# Substitutions in a nanobody against a head-tail joining family protein

The nanobody covered a surface of its target, a head-tail joining family protein, made mostly of β-strands and their adjoining loops. Valine, isoleucine and phenylalanine side chains lay there among acidic ones.

Target sequence: MSFGKMTAFIDIVEKQLTTDDEGFSIEKDVVIASVRAYREGRHGSEKWANVAVFSTATELFRFRVIPNVTVTTDMKIICGDQEFEITSIENVKGRGMYLEALVQEVTSSG

Starting nanobody: DVQLQESGGGLVQAGGSLRLSCAASGSVSNFLIMGWWRQAPGKEREFVARIANNGETLLADSVKGRFTISIDSAENTLALQMNRLKPEDTAVYYCFARNSGSYWGQGTQVTVSS

Computed backbone of the complex, before any changes:
């Protein structure tokens, strides 16, 4: 672990329709990508000063654009034992090199 | 409700091998992520390895090349093969699984003597 909470591995999760063993259509969460991401809390930088005050986002993840994967706000991020909903996603610096996801933690207890 | 039970821990000499297993109360194929974390006395719990439902595995740098994580579909278990064990691998090893919630096992002790 290179930076503790500043750098973390994340799994990006998409809900997909699939077929069970009996041929019925079901929804299943699938990990579609796993990447190392920079992780930052809401109070950490000038970036957060420009986020709209009504945003529910509590954290930011920054990671490289993933080949052949389009990350959207209906996907989820898993980091360690925490789950996050994506509030917004944007390309940093406009060249498709990095994405920033503003996220809100989902408190999920068994 | 998911229940996880680890097995395979024990005492082993440095350089030896152990294989840990984790049985789940449901099909292991239904989890988004399964993995292993460990905790040595006086230290924080640390990541060891995980396998995702897309088949990708991830291992901590400290165990890469020595440990292998896998799913045993026939036995419906998550496995951790630990080779070339070192005294610093001594810890309680916890099975972890995630679907809509997060679940932890009770842990199994691994002790590596010099």
């Amino acid at each position: 672990m290179s930076f503790g909470k500043m750098t973390a591995f994340i799994d990006i999760v998409e809900k997909q329709l699939t077929t069970d063993d009996e041929g019925f259509s079901i929804e299943k969460d699938v990990v579609i990508a796993s990447v190392r991401a920079y992780r930052e809390g809401r109070h950490g930088s000038e970036k957060w000063a420009n986020v709209a005050v009504f945003s529910t986002a509590t954290e930011l993840f920054r990671f490289r654009v993933i080949p052949n994967v389009t990350v959207t706000t209906d996907m989820k991020i898993i980091c360690g034992d925490q789950e996050f909903e994506i509030t917004s996603i944007e390309n940093v610096k406009g060249r498709g090199m990095y994405l920033e996801a503003l996220v809100q933690e989902v408190t999920s207890s068994g | 409700d998911v229940q996880l039970q680890e097995s395979g821990g024990g005492l082993v000499q440095a350089g030896g091998s152990l294989r840990l297993s984790c049985a789940a109360s449901g099909s292991v194929s239904n989890f988004l992520i399964m993995g292993w974390w460990r905790q040595a006395p006086g230290k924080e719990r640390e990541f060891v390895a995980r396998i995702a439902n897309n088949g990708e595995t991830l291992l901590a740098d400290s165990v890469k090349g020595r440990f292998t994580i896998s799913i045993d579909s026939a036995e419906n278990t998550l496995a951790l093969q630990m080779n070339r064990l070192k005294p610093e691998d001594t810890a309680v090893y916890y099975c972890f699984a995630r679907n809509s919630g997060s679940y932890w096992g009770q842990g199994t002790q691994v002790t590596v003597s010099s």

Residues are numbered sequentially along each chain, not by an antibody scheme. Every structure and outcome here came from computational prediction, and none was measured. Each design was built on the current lead, the best-ranked binder up to that point, beginning with the starting nanobody.

## Leu32→Phe

Binder Leu32, in CDR1, rested against target Val13, Asp29, Val30, Val31 and Ile78. With phenylalanine there, the design ranked worse. It could not be placed reliably on the target, perhaps because a rigid ring fitted this largely aliphatic patch poorly.

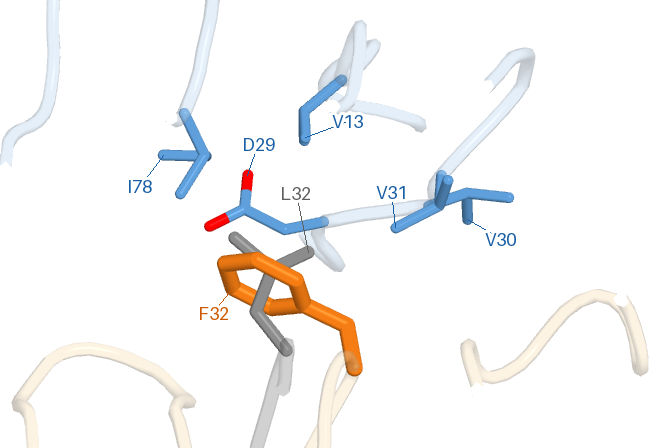
Leu32→Phe, with the old side chain gray, the new one orange, and target Val13, Asp29, Val30, Val31 and Ile78 blue. These views use one predicted model apiece and draw its polar contacts as dashes; some don't hold up in repeat predictions, and the text doesn't count them.

## Arg50→Gln

In CDR2, binder Arg50 formed a salt bridge with target Asp11 and a hydrogen bond to target Ser34. Glutamine was predicted to destabilize the complex greatly. No clear binding geometry emerged. Glutamine can form hydrogen bonds, but probably lacked the necessary reach and charge.

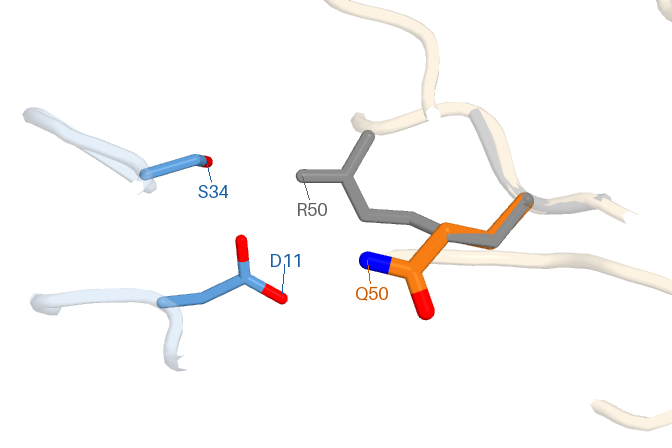
Arg50→Gln laid onto the lead's pose, with target Asp11 and Ser34.

## Arg50→Ile

Isoleucine replaced the same arginine, the partner of target Asp11 and Ser34. By the model, this design was far less likely to bind. Its placement was uncertain, and a hydrocarbon side chain could supply neither polar interaction.

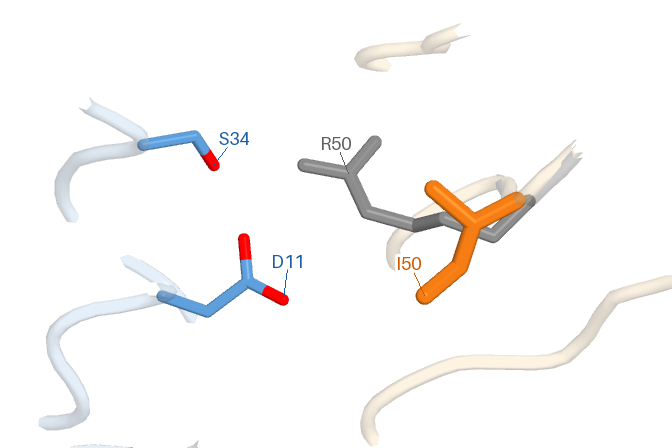
Arg50→Ile superimposed on the lead's pose, beside target Asp11 and Ser34.

## Ser100→Gly and Ser102→Lys

In the binder's CDR3, Ser100 grazed target Ser108, and Ser102 grazed target Asp81. Changing them to glycine and lysine, respectively, was computed to be favorable, and this design became the current lead.

Lys102 lay against target Asp81, forming a salt bridge with its side chain and a hydrogen bond to its backbone. Gly100 only brushed target Glu83, and binder Ile33 lost its packing against target Asp11. The new charge pair was a plausible source of the gain, but neither substitution was tested alone.

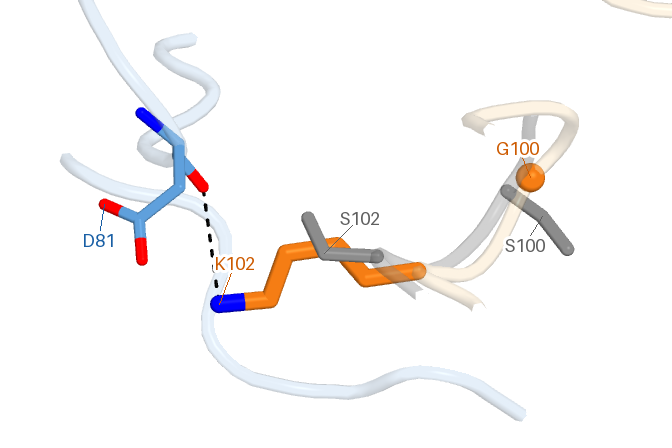
Ser102→Lys and Ser100→Gly, with target Asp81.

## Arg50→Tyr

Tyrosine took the place of the arginine linking the binder to target Asp11 and Ser34. The design ranked far worse than the current lead and had no dependable pose. A neutral ring with a hydroxyl apparently could not stand in for the charged guanidinium group.

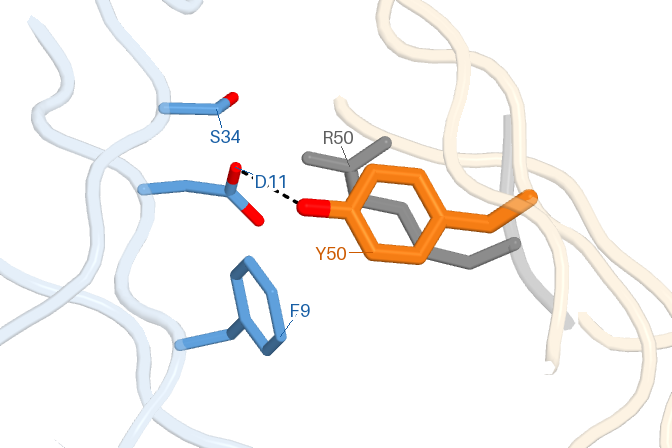
Arg50→Tyr near target Phe9, Asp11 and Ser34.

## Leu32→Val and Ala52→Val

In the current lead, Leu32 contacted target Val13, Asp29, Val30 and Val31, while binder Ala52 also met Val31. Valine at both positions was predicted to destabilize the complex.

Val52 still met target Val31, but Val32 packed only against target Asp29. The shorter side chain at 32 probably left the hydrophobic patch poorly covered, although added bulk at 52 may also have mattered.

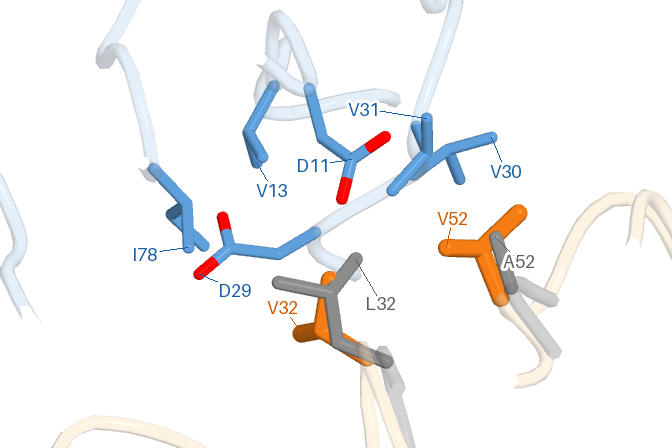
Leu32→Val and Ala52→Val, with target Asp11, Val13, Asp29, Val30, Val31 and Ile78.

## Arg50→Lys

Binder Arg50, bonded to target Asp11 and Ser34, became lysine. This design was predicted to bind much more weakly.

Lys50 kept the salt bridge to Asp11 but lost the hydrogen bond to Ser34, and binder Lys102 lost its salt bridge to target Asp81. Positive charge alone therefore seemed insufficient. Arginine's broad guanidinium can engage two partners at once, which may explain why glutamine, isoleucine, tyrosine and lysine all fell short.

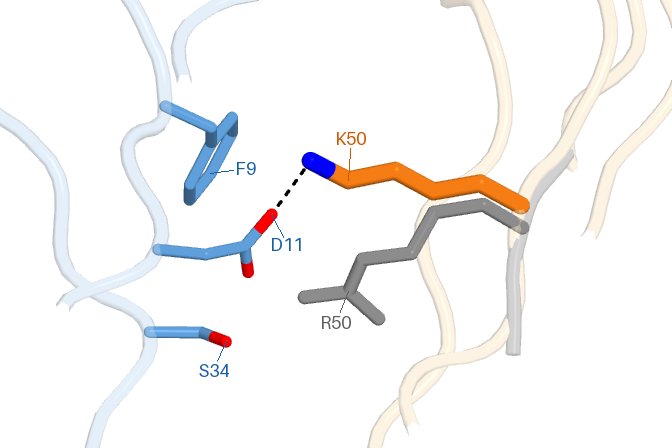
Arg50→Lys beside target Phe9, Asp11 and Ser34.

## Leu58→Phe and Arg98→Gln

Binder Leu58 leaned on target Phe9. Binder Arg98 packed against target Ile78, hydrogen-bonded to the backbone of target Asp81 and formed a salt bridge with target Glu83. With phenylalanine at 58 and glutamine at 98, the ranking was about the same, and the lead was kept.

Phe58 retained the Phe9 contact, which binder Arg50 now shared. Gln98 merely skimmed the target, and binder Lys102 lost its salt bridge to target Asp81. Either Arg98's interactions were worth little overall, or gains around Phe9 offset their loss.

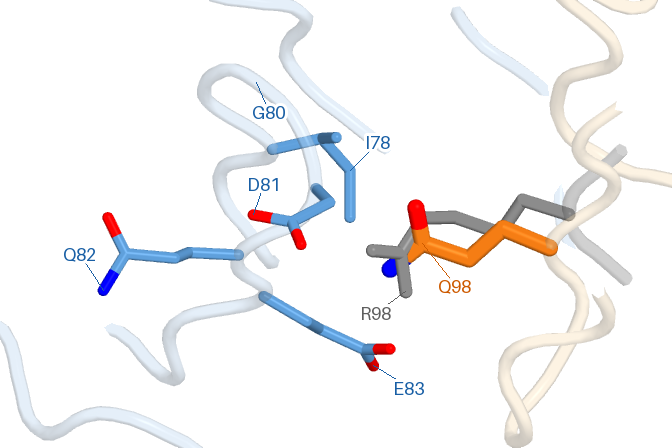
Arg98→Gln, with target Ile78, Gly80, Asp81, Gln82 and Glu83.

## Leu32→Phe and Arg98→Lys

Phenylalanine replaced Leu32 on the target's valine-rich patch, and lysine replaced Arg98 beside target Ile78, Asp81 and Glu83. The pair was computed to be highly unfavorable, and no trustworthy pose resulted. Phe32 had already ranked worse in the starting nanobody, so it probably contributed, while lysine's share was unknown.

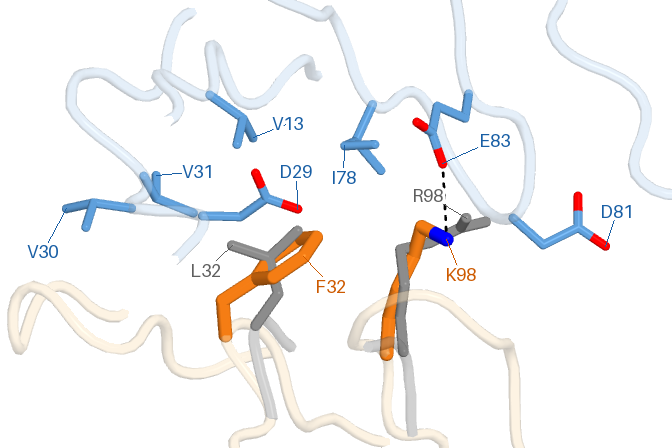
Leu32→Phe and Arg98→Lys, with target Val13, Asp29, Val30, Val31, Ile78, Asp81 and Glu83.

## Ser29→Asp

Binder Ser29, in CDR1, made glancing contact with target Lys28. Aspartate left the ranking essentially unchanged and was not adopted. It too only grazed Lys28, so the opposite charges apparently never paired closely.

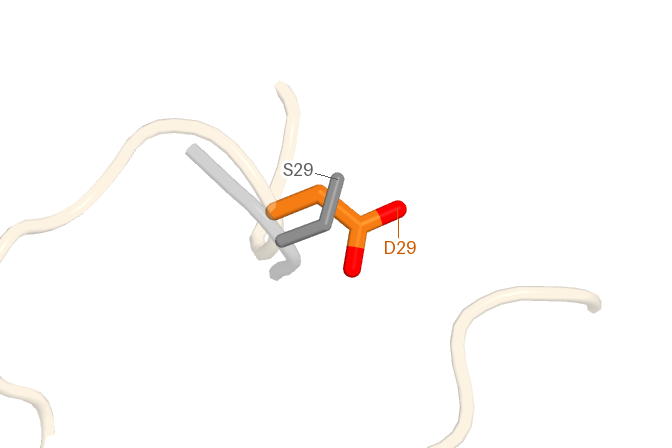
Ser29→Asp, with no target residue near enough to be drawn.

## Leu32→Arg and Leu58→Gln

Binder Leu32 covered the target's valines, and binder Leu58 met target Phe9. With arginine and glutamine in their places, the nanobody was far less likely to bind, by the model. Its position on the target was unresolved. Burying charged or polar groups against hydrophobic surfaces was probably costly, though the two effects could not be separated.

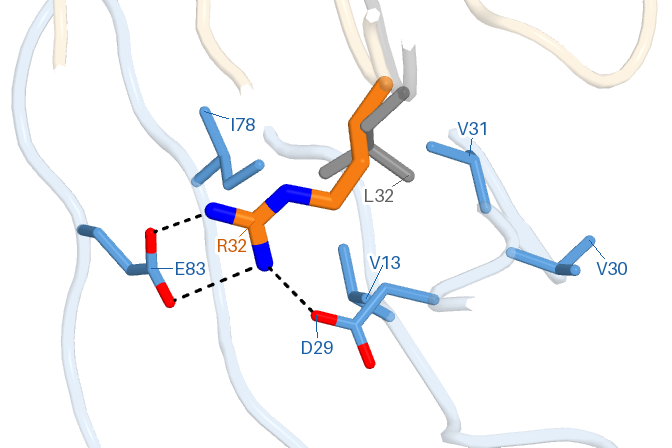
Leu32→Arg among target Val13, Asp29, Val30, Val31, Ile78 and Glu83.

## Arg50→Tyr and Gly100→Leu

Tyrosine replaced Arg50 at target Asp11 and Ser34, while leucine replaced Gly100, which lightly touched target Glu83. The design ranked far worse, with no reliable placement. Tyr50 alone had caused a large drop, so little could be inferred about Leu100.

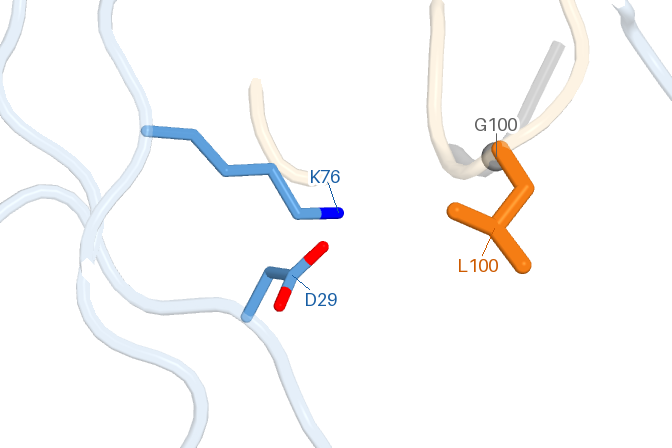
Gly100→Leu laid onto the lead's pose, with target Asp29 and Lys76.

## Asn53→Asp

Binder Asn53, in CDR2, hydrogen-bonded to the backbone of target Asp29 and Val31. Aspartate was predicted to destabilize the complex severely, and the binding geometry became uncertain. Despite its similar shape, an aspartate side chain cannot donate hydrogen bonds to backbone carbonyls. Its charge may also have repelled target Asp29.

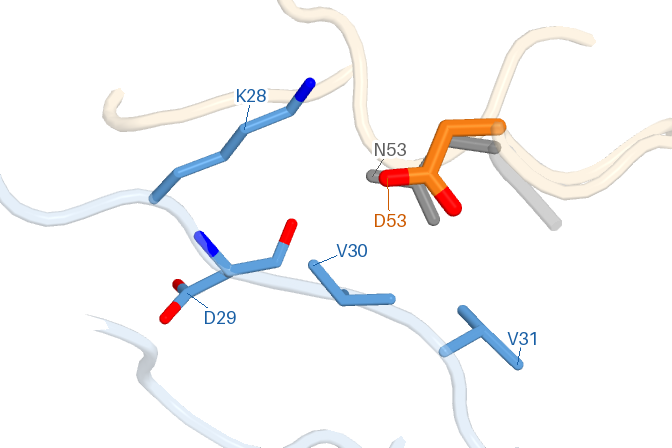
Asn53→Asp overlaid on the lead's pose, with target Lys28, Asp29, Val30 and Val31.

## Glu56→Asn

Binder Glu56, in CDR2, just reached target Ser34. Asparagine was computed to be roughly neutral and was not carried forward. It made no consistent target contact, suggesting that this position was peripheral.

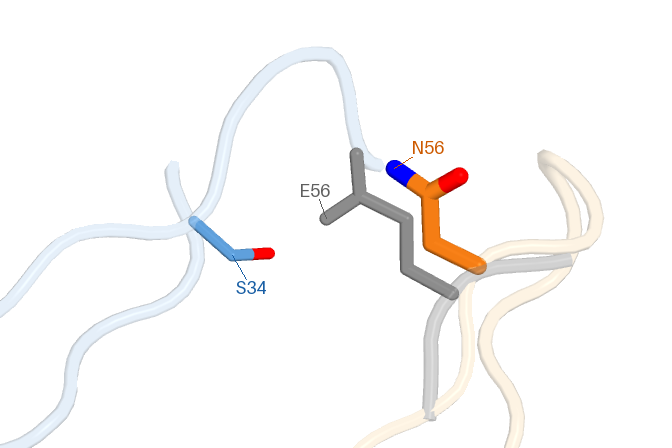
Glu56→Asn near target Ser34.

## Arg50→Tyr and Arg98→Asn

Binder Arg50 engaged target Asp11 and Ser34, and binder Arg98 engaged target Ile78, Asp81 and Glu83. With tyrosine and asparagine, respectively, the design was predicted to bind far more weakly. No convincing pose was found. Tyr50 could have accounted for this by itself, leaving the effect of Asn98 open.

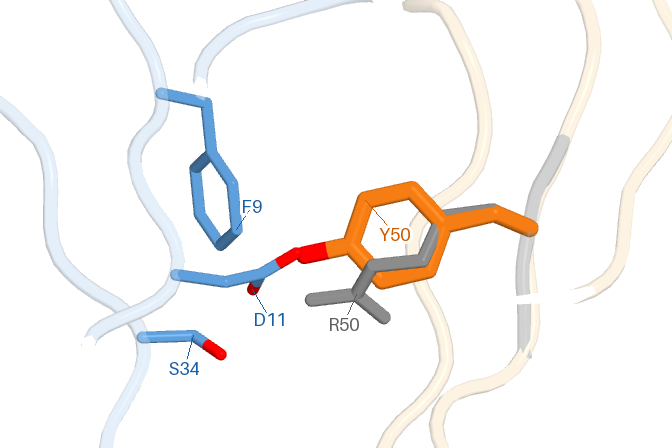
Arg50→Tyr laid onto the lead's pose, with target Phe9, Asp11 and Ser34.

## Arg98→Leu

Leucine replaced binder Arg98, which lay against target Ile78 and made polar bonds to target Asp81 and Glu83. The substitution was predicted to stabilize the complex, and this design became the current lead.

Leu98 packed against Ile78 and Glu83. Binder Lys102 gave up its packing and salt bridge with Asp81 and paired with target Glu105, while binder Trp104 settled against Asp81. Leucine may have offered nonpolar packing without the cost of partly burying a charge. That would fit the loose contact and unchanged ranking of the Gln98 design, though the rearranged neighbors could also have contributed.

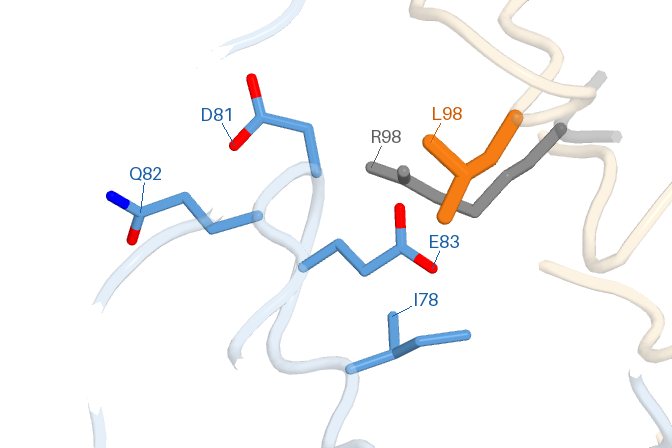
Arg98→Leu, with target Ile78, Asp81, Gln82 and Glu83.

## The design with Ser100→Gly, Ser102→Lys and Arg98→Leu

The best design overall carried these three CDR3 substitutions. It ranked far better than the starting nanobody, and its interface was predicted with moderate confidence.

Final sequence: DVQLQESGGGLVQAGGSLRLSCAASGSVSNFLIMGWWRQAPGKEREFVARIANNGETLLADSVKGRFTISIDSAENTLALQMNRLKPEDTAVYYCFALNGGKYWGQGTQVTVSS

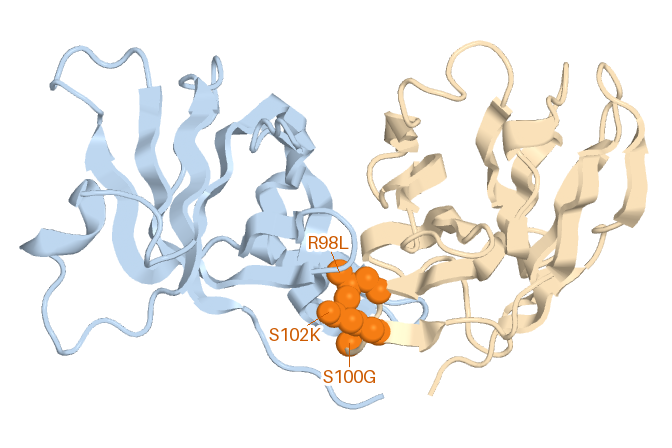
The whole final complex, with the target pale blue, the binder pale orange and the substituted side chains as orange spheres.

## What this target wanted from a binder

The predictions favored precise polar chemistry in CDR2: arginine at 50 for target Asp11 and Ser34, and asparagine at 53 for the target backbone at Asp29 and Val31. In CDR1, they favored leucine at 32, an aliphatic side chain long enough to cover the target's valine-rich patch.

In CDR3, they preferred leucine at 98 against target Ile78, and lysine at 102 near acidic target Asp81 and Glu105, tested only together with glycine at 100. The substitutions tried at binder positions 29 and 56 made little difference.

The predictions argued against replacing binder Arg50, even with lysine, and against an acid at 53. They also disfavored phenylalanine at 32 and, on the weaker evidence of paired substitutions, a shorter or charged side chain there.